# Side-chain changes in a minibinder against CpmH

The target is the carbapenem biosynthesis protein CpmH from Enterobacterales.

Target sequence: MKIRLLIALGLLSPLGALAQLSEQDYRQRVQDFFDAEPPLCLGEKQWPVHSPKGDAPWNSGRLHALVDAGLAYATQEGAATVYRLSPIGEKNRRQYGDLCYGRMQVAAVEKIDRVNQELTVVYFTYRLAPLENWAHNRSLRFAFSELDNLVGGMGTTRYSATIRETLGGAAKLQDYPVPVELDY

Starting binder: MDFTIEEAKSMKEFKREQLKKEIERARRRSGNPDGFVINKNMLRLIKKIIILEEILIKLLKEQ

The two are predicted to dock like this:
Amino acid sequence: MKIRLLIALGLLSPLGALAQLSEQDYRQRVQDFFDAEPPLCLGEKQWPVHSPKGDAPWNSGRLHALVDAGLAYATQEGAATVYRLSPIGEKNRRQYGDLCYGRMQVAAVEKIDRVNQELTVVYFTYRLAPLENWAHNRSLRFAFSELDNLVGGMGTTRYSATIRETLGGAAKLQDYPVPVELDY
Amino acid sequence: MDFTIEEAKSMKEFKREQLKKEIERARRRSGNPDGFVINKNMLRLIKKIIILEEILIKLLKEQ
Repeated sequence: MKIRLLIALGLLSPLGALAQLSEQDYRQRVQDFFDAEPPLCLGEKQWPVHSPKGDAPWNSGRLHALVDAGLAYATQEGAATVYRLSPIGEKNRRQYGDLCYGRMQVAAVEKIDRVNQELTVVYFTYRLAPLENWAHNRSLRFAFSELDNLVGGMGTTRYSATIRETLGGAAKLQDYPVPVELDY
Repeated sequence: MDFTIEEAKSMKEFKREQLKKEIERARRRSGNPDGFVINKNMLRLIKKIIILEEILIKLLKEQ
């Protein structure tokens, strides 16, 4: 009697566990998404930059930060300041067409919430690896808010990813992971 | 890094615009256009906006 019950549970377990993903499987799905994304970049693609006297102040603040970080340098050419990429900036532009500073990596899975048979929410923290040393520059982080958010949030900002699992066994992120709402 | 009054105003305006974009992104992903919740990325932006306000107050007092 008891042996038959154990055998029957054993026979049902393979069918019921066919699509069940482990924590490591969910972690890997999030990591696969980040690995498929382009690298994280400042969005500074147009060089050299000519800044005539009286140019809009918003542009000068970003350019000053790039100079402070060692990515660019300025020369005076008549009434204009001309900004050019430094050797470090030029290497980065040649490789990426942009000033790119790193990639997101899953650091820790903090919670898995199985909402239903198709949807699972993974809560995680991240690190940036690789990460350019210049990404830590204080002037650059102050001028580039997306950089500041990503660098400042390493290991501390919790993100969530929603994963949809189909009957065919596919498990993919529904959308780009989002920072978790604060609990007030 | 030293700011002029005009630079600090302009940078504050850019960060306010980025905050609006973060709020819109959060609303779209929640599926509730009336709902607003705060996350750490928004708080970091707000902190920088406050820092720029404090810088502006100091610069205007020195003027």

All structures and binding effects described here are computed and would need confirming by experiment.

## M1V+K15Q+I38F

In the starting binder, the first template, Met1 rests on target Ser139, Lys15 hydrogen-bonds to target Phe142 and Ser145, and Ile38 touches target Leu182 and Tyr184. Under these mutations, the interface is predicted to become far weaker. No reliable complex emerges to show which is responsible, and the template stands.

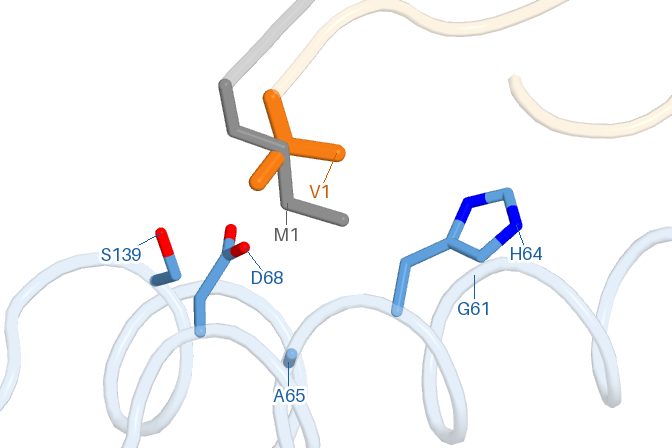
M1V near target His64 and Ser139, with the old side chain gray, the new one orange and target residues blue. Each close-up shows one of several predicted models, with close polar atoms joined by dashes; only those that persist from model to model count as bonds in the text.

## S10A+F14G+I38L

Ser10 and Phe14, in the binder's first helix, lie against target Trp58, with Ser10 also hydrogen-bonding to its backbone. Loop residue Ile38 pairs its backbone with target Leu182. The combination improves predicted binding and becomes the template. Ala10 still touches Trp58 and Leu38 keeps the backbone pairing, while Gly14 has no steady contact. These mostly diminished contacts do not explain the gain.

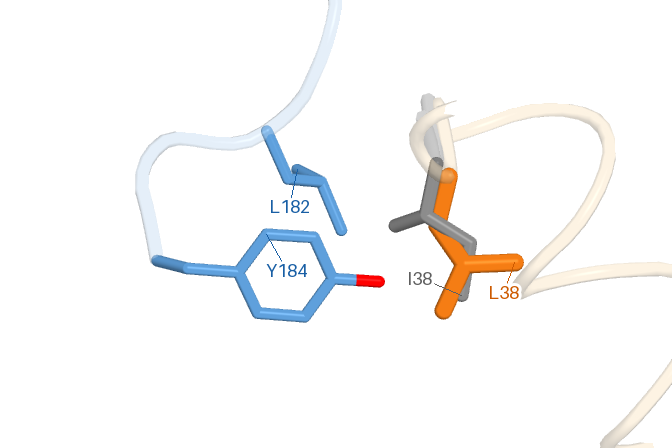
I38L beside target Leu182 and Tyr184.

## V37R

Val37, in the loop between the binder's helices, touches target Glu181 and Tyr184. This mutant is predicted to bind more strongly than the template and replaces it. Arg37 keeps that packing, forms a salt bridge with Glu181 and hydrogen-bonds to the Tyr184 backbone. Its long, positive side chain probably suits the target's acidic tail.

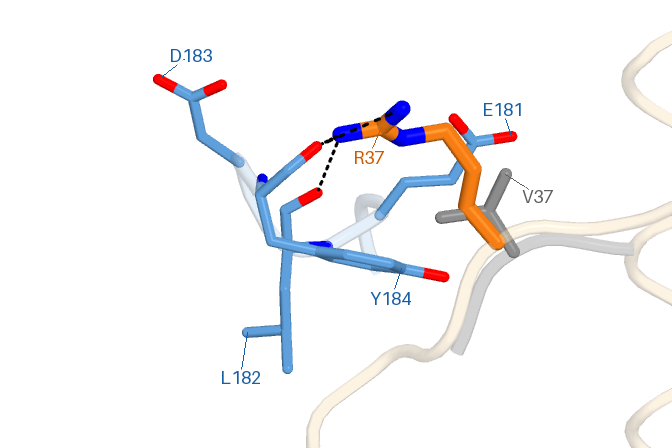
V37R with target Glu181, Asp183 and Tyr184.

## M11F+R37K+L60E

Binder Met11 packs against target Phe142 and Ala143, Arg37 holds the target's tail, and Leu60 has no lasting contact. The predicted verdict is an impaired binder, so the template is retained. Phe11 additionally reaches target Gly61, but Lys37 loses the salt bridge and backbone hydrogen bond. That loss may outweigh the added packing, although the mutations are not separated.

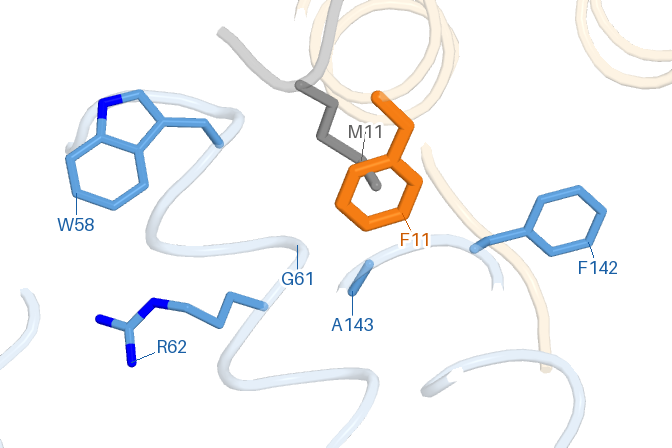
M11F among target Gly61, Phe142 and Ala143.

## N41Q

Asn41, early in the binder's second helix, touches target Asn149 and Pro179 and hydrogen-bonds to Tyr159. Predicted binding after N41Q is far worse than that of the template, which stays. Gln41 keeps these contacts, so they leave the drop unexplained. Elsewhere, binder Arg44 approaches the like-charged target Arg141, suggesting that the longer side chain may disturb the fit.

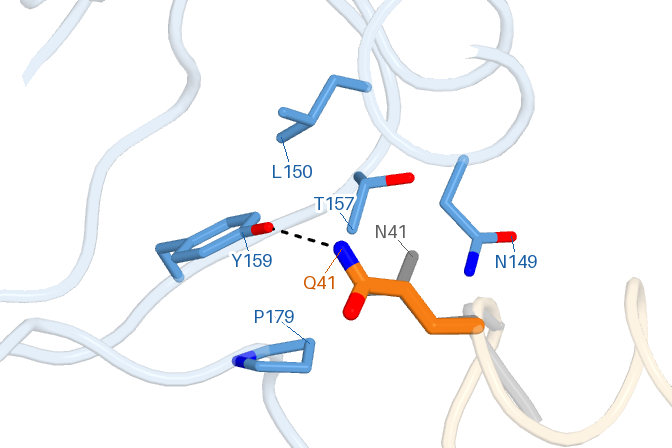
N41Q with target Asn149, Tyr159 and Pro179.

## M11F+K15F+N41D

Binder Met11 and Lys15 both meet target Phe142, Lys15 also bonds to target Ser145, and Asn41 bonds to target Tyr159. With these mutations the modelled interface becomes stronger, giving a new template. Phe11 covers target Trp58, Gly61, Arg62 and Ala143, while Phe15 spans Trp58 and Phe142. Asp41 keeps its packing without the hydrogen bond. The added rings plausibly suit this aromatic patch, though no mutation can be credited alone.

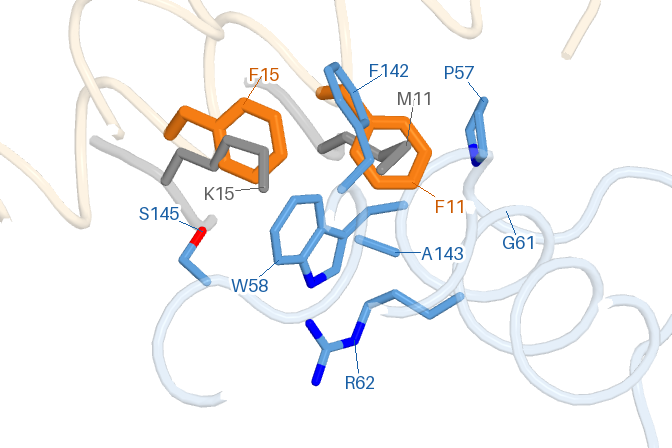
M11F and K15F near target Trp58, Phe142 and Ala143.

## F15K+R37K+K40V

Binder Phe15 touches target Trp58 and Phe142, Arg37 now pairs with target Asp183, and Lys40 bonds to the backbone of target Thr156. These mutations greatly weaken predicted binding and are dropped. No dependable pose remains, but losing both aromatic packing and arginine's polar contacts could contribute.

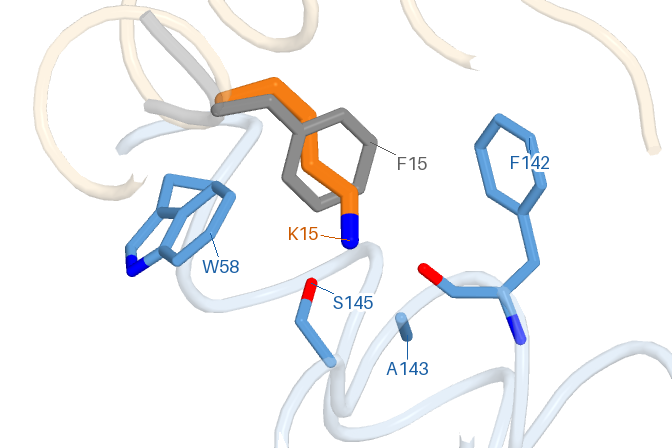
F15K overlaid on the template's pose, near target Trp58 and Phe142.

## E7K+F15R+Q18V

Along the binder's first helix, Glu7 touches target Pro57, Phe15 sits on the aromatic patch, and Gln18 hydrogen-bonds to target Ser145. The mutant is expected to bind much less strongly than the template and is discarded. Its placement is uncertain, but valine cannot replace Gln18's side-chain bond, and arginine may suit the patch less well than phenylalanine.

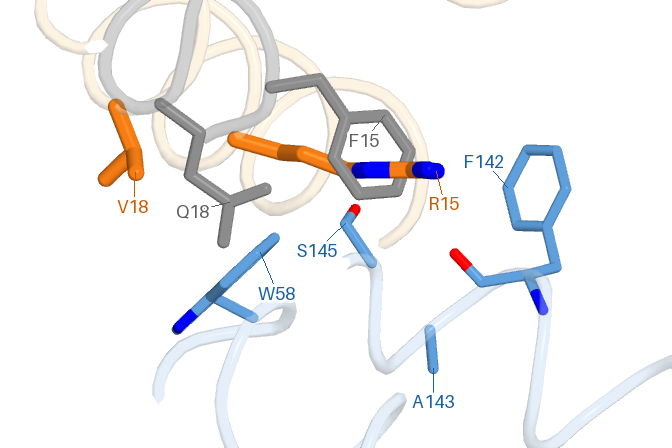
F15R and Q18V overlaid on the template's pose, near target Phe142 and Ser145.

## F11I+R29M+R37K

Binder Phe11 lies between target Trp58 and Ala143, Arg29 touches target Val178, and Arg37 pairs with target Asp183. The prediction is a severely impaired binder, leaving the template unchanged. Ile11 has no stable contact, Met29 only grazes the target, and Lys37 lacks the salt bridge. Isoleucine probably falls short of the surface that the ring covers, though each loss may matter.

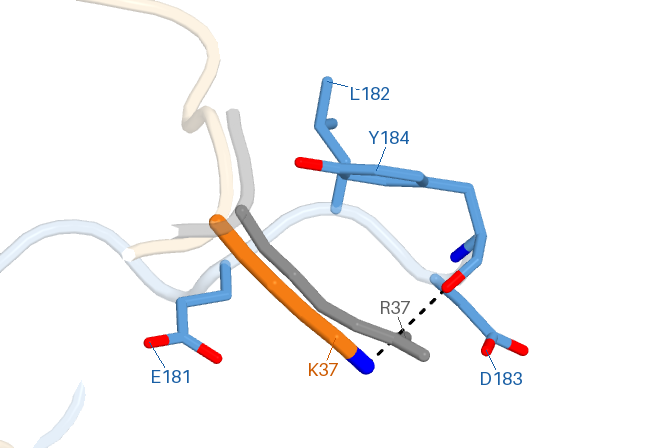
R37K beside target Glu181, Asp183 and Tyr184.

## E6I+G14A+R44L

Binder Glu6 and Gly14 brush target Pro57 and Trp58, respectively, while Arg44 touches target Asn149 and bonds to the Gly152 backbone. Computed binding falls far below the template's, and the mutant is set aside. Without a trustworthy pose the cause is open, although leucine cannot donate arginine's hydrogen bond.

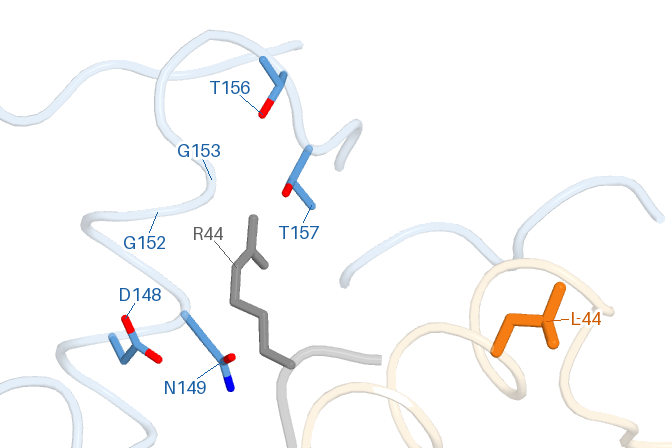
R44L overlaid on the template's pose, near target Asn149 and Gly152.

## F11M+R37K+K48Y

Binder Phe11 covers the aromatic patch and Arg37 holds the target's tail. Lys48 forms a salt bridge with target Asp148 and hydrogen-bonds to Ser145 and the backbones of Arg141 and Phe142. Under these mutations the predicted interface becomes far weaker, and the template remains. No convincing complex forms, perhaps because all these anchors change together, with tyrosine removing the charge that faces Asp148.

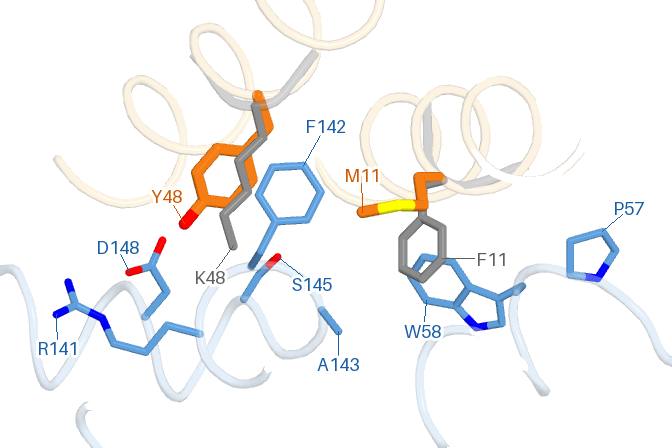
K48Y and F11M overlaid on the template's pose, with target Trp58, Phe142 and Asp148.

## F3Y+G14Q+L38Q

Binder Phe3 touches target Phe142, Gly14 skims target Trp58, and Leu38 makes backbone bonds to target Leu182 and Tyr184. The set sharply weakens predicted binding and is not kept. Tyr3 retains its contact and Gln14 reaches Trp58, but Gln38 and Arg37 both lose Tyr184. A looser hold on the target's tail may contribute.

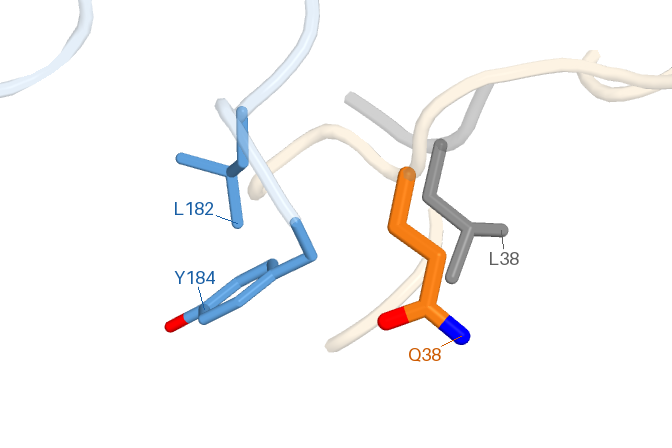
L38Q beside target Leu182 and Tyr184.

## K40P

Lys40, at the start of the binder's second helix, bonds to the backbone of target Thr156 and touches Thr157 and Leu182. The mutant is predicted to bind about as strongly as the template, which is retained. Pro40 keeps the packing without the hydrogen bond. That bond therefore seems dispensable, and proline is often tolerated in a helix's first turn.

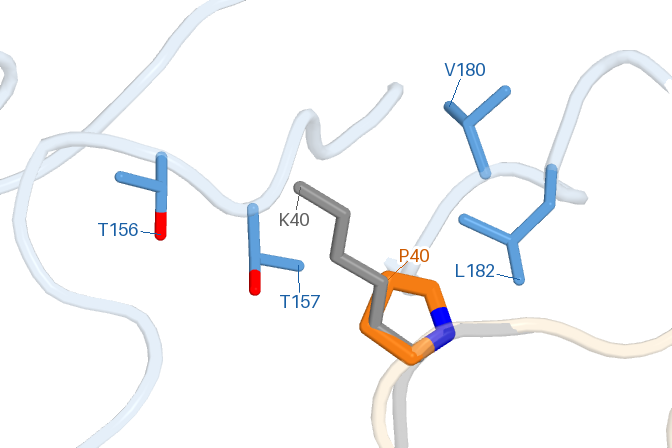
K40P with target Thr156, Thr157 and Leu182.

## E7Q+L52S+I55M

Binder Glu7 touches target Pro57 and Leu52 touches target Phe142, while Ile55 has no steady partner. The predicted verdict is an improved binder, which becomes the template. Gln7 adds packing on target Gly61 and a hydrogen bond to Ser60. Ser52 largely withdraws from Phe142, but Met55 reaches it. The amide's added contacts and methionine's flexible reach may both help, although neither is tested alone.

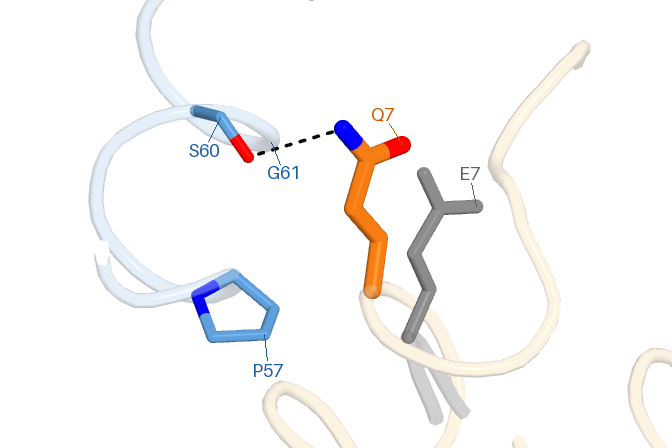
E7Q with target Pro57, Ser60 and Gly61.

## K48M

Binder Lys48 rests on target Phe142, pairs with Asp148 and donates hydrogen bonds to Ser145 and the nearby backbone. Predicted binding after K48M is far worse, so the template stands. Met48 keeps only the Phe142 packing. Since methionine is similar in size, this single mutation points to lysine's charged amino group as the important feature.

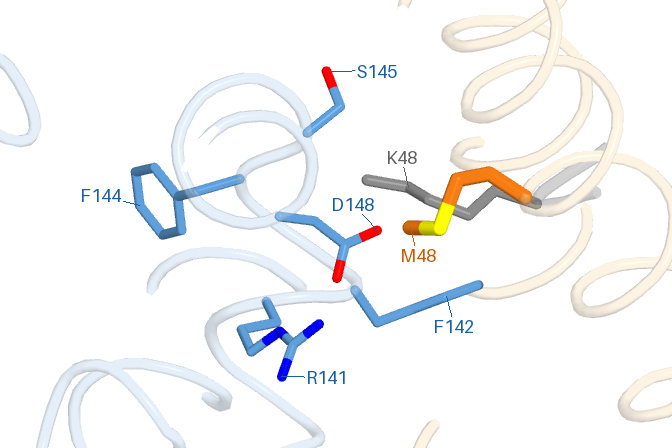
K48M with target Phe142, Ser145 and Asp148.

## M1K

Met1, at the binder's N-terminus, lies against target Arg138, Ser139 and Phe142. Under M1K the interface is expected to become far weaker, and the mutation is not adopted. No reliable pose is found. Lysine may be repelled by Arg138 and, like the shorter valine tried earlier, may fail to reproduce methionine's packing.

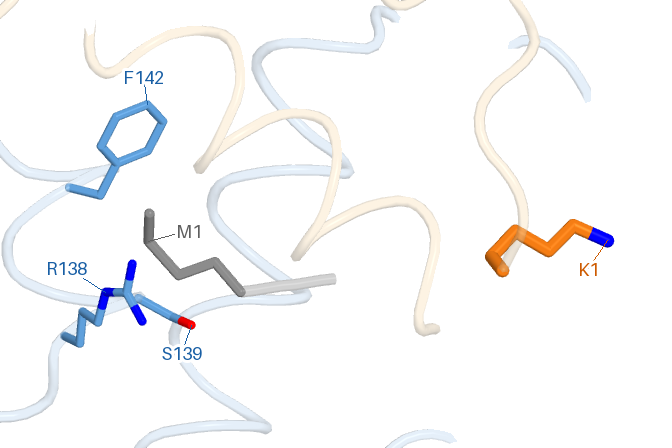
M1K overlaid on the template's pose, near target Arg138, Ser139 and Phe142.

## What CpmH wants from a binder

The best design carries E7Q+S10A+M11F+F14G+K15F+V37R+I38L+N41D+L52S+I55M and is predicted to bind far better than the starting binder, with a confidently modelled interface.

Final binder: MDFTIEQAKAFKEGFREQLKKEIERARRRSGNPDGFRLNKDMLRLIKKIIISEEMLIKLLKEQ

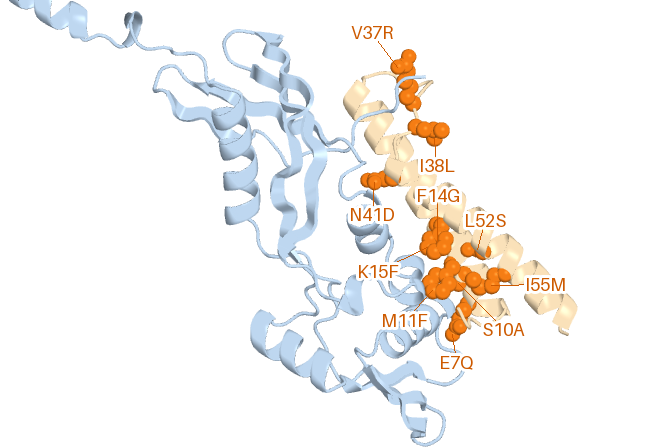
The final complex, with the target pale blue, the binder pale orange and side chains that differ from the start as orange spheres.

The predictions favor hydrophobic cover over target Trp58 and Phe142, supplied by binder Met1, Phe3, Phe11, Phe15, Ile51 and Met55. At its edges, binder Gln7 and Gln18 hydrogen-bond to target Ser60 and Ser145. Apart from Met1, these preferences rest on combined mutations or modelled contacts.

Single mutations support lysine at binder position 48, facing target Asp148, and arginine at 37, facing the acidic tail. Binder Leu38 pairs its backbone with that tail, and Arg44 bonds to target Gly152. Position 41 appears to prefer a short polar side chain, while 40 tolerates proline.

The predictions most clearly disfavor lysine at binder position 1, glutamine at 41 and loss of the charge at 48. Lysine at 37 and replacements for the established rings at 11 and 15 also look unfavorable, though they appear only alongside other mutations.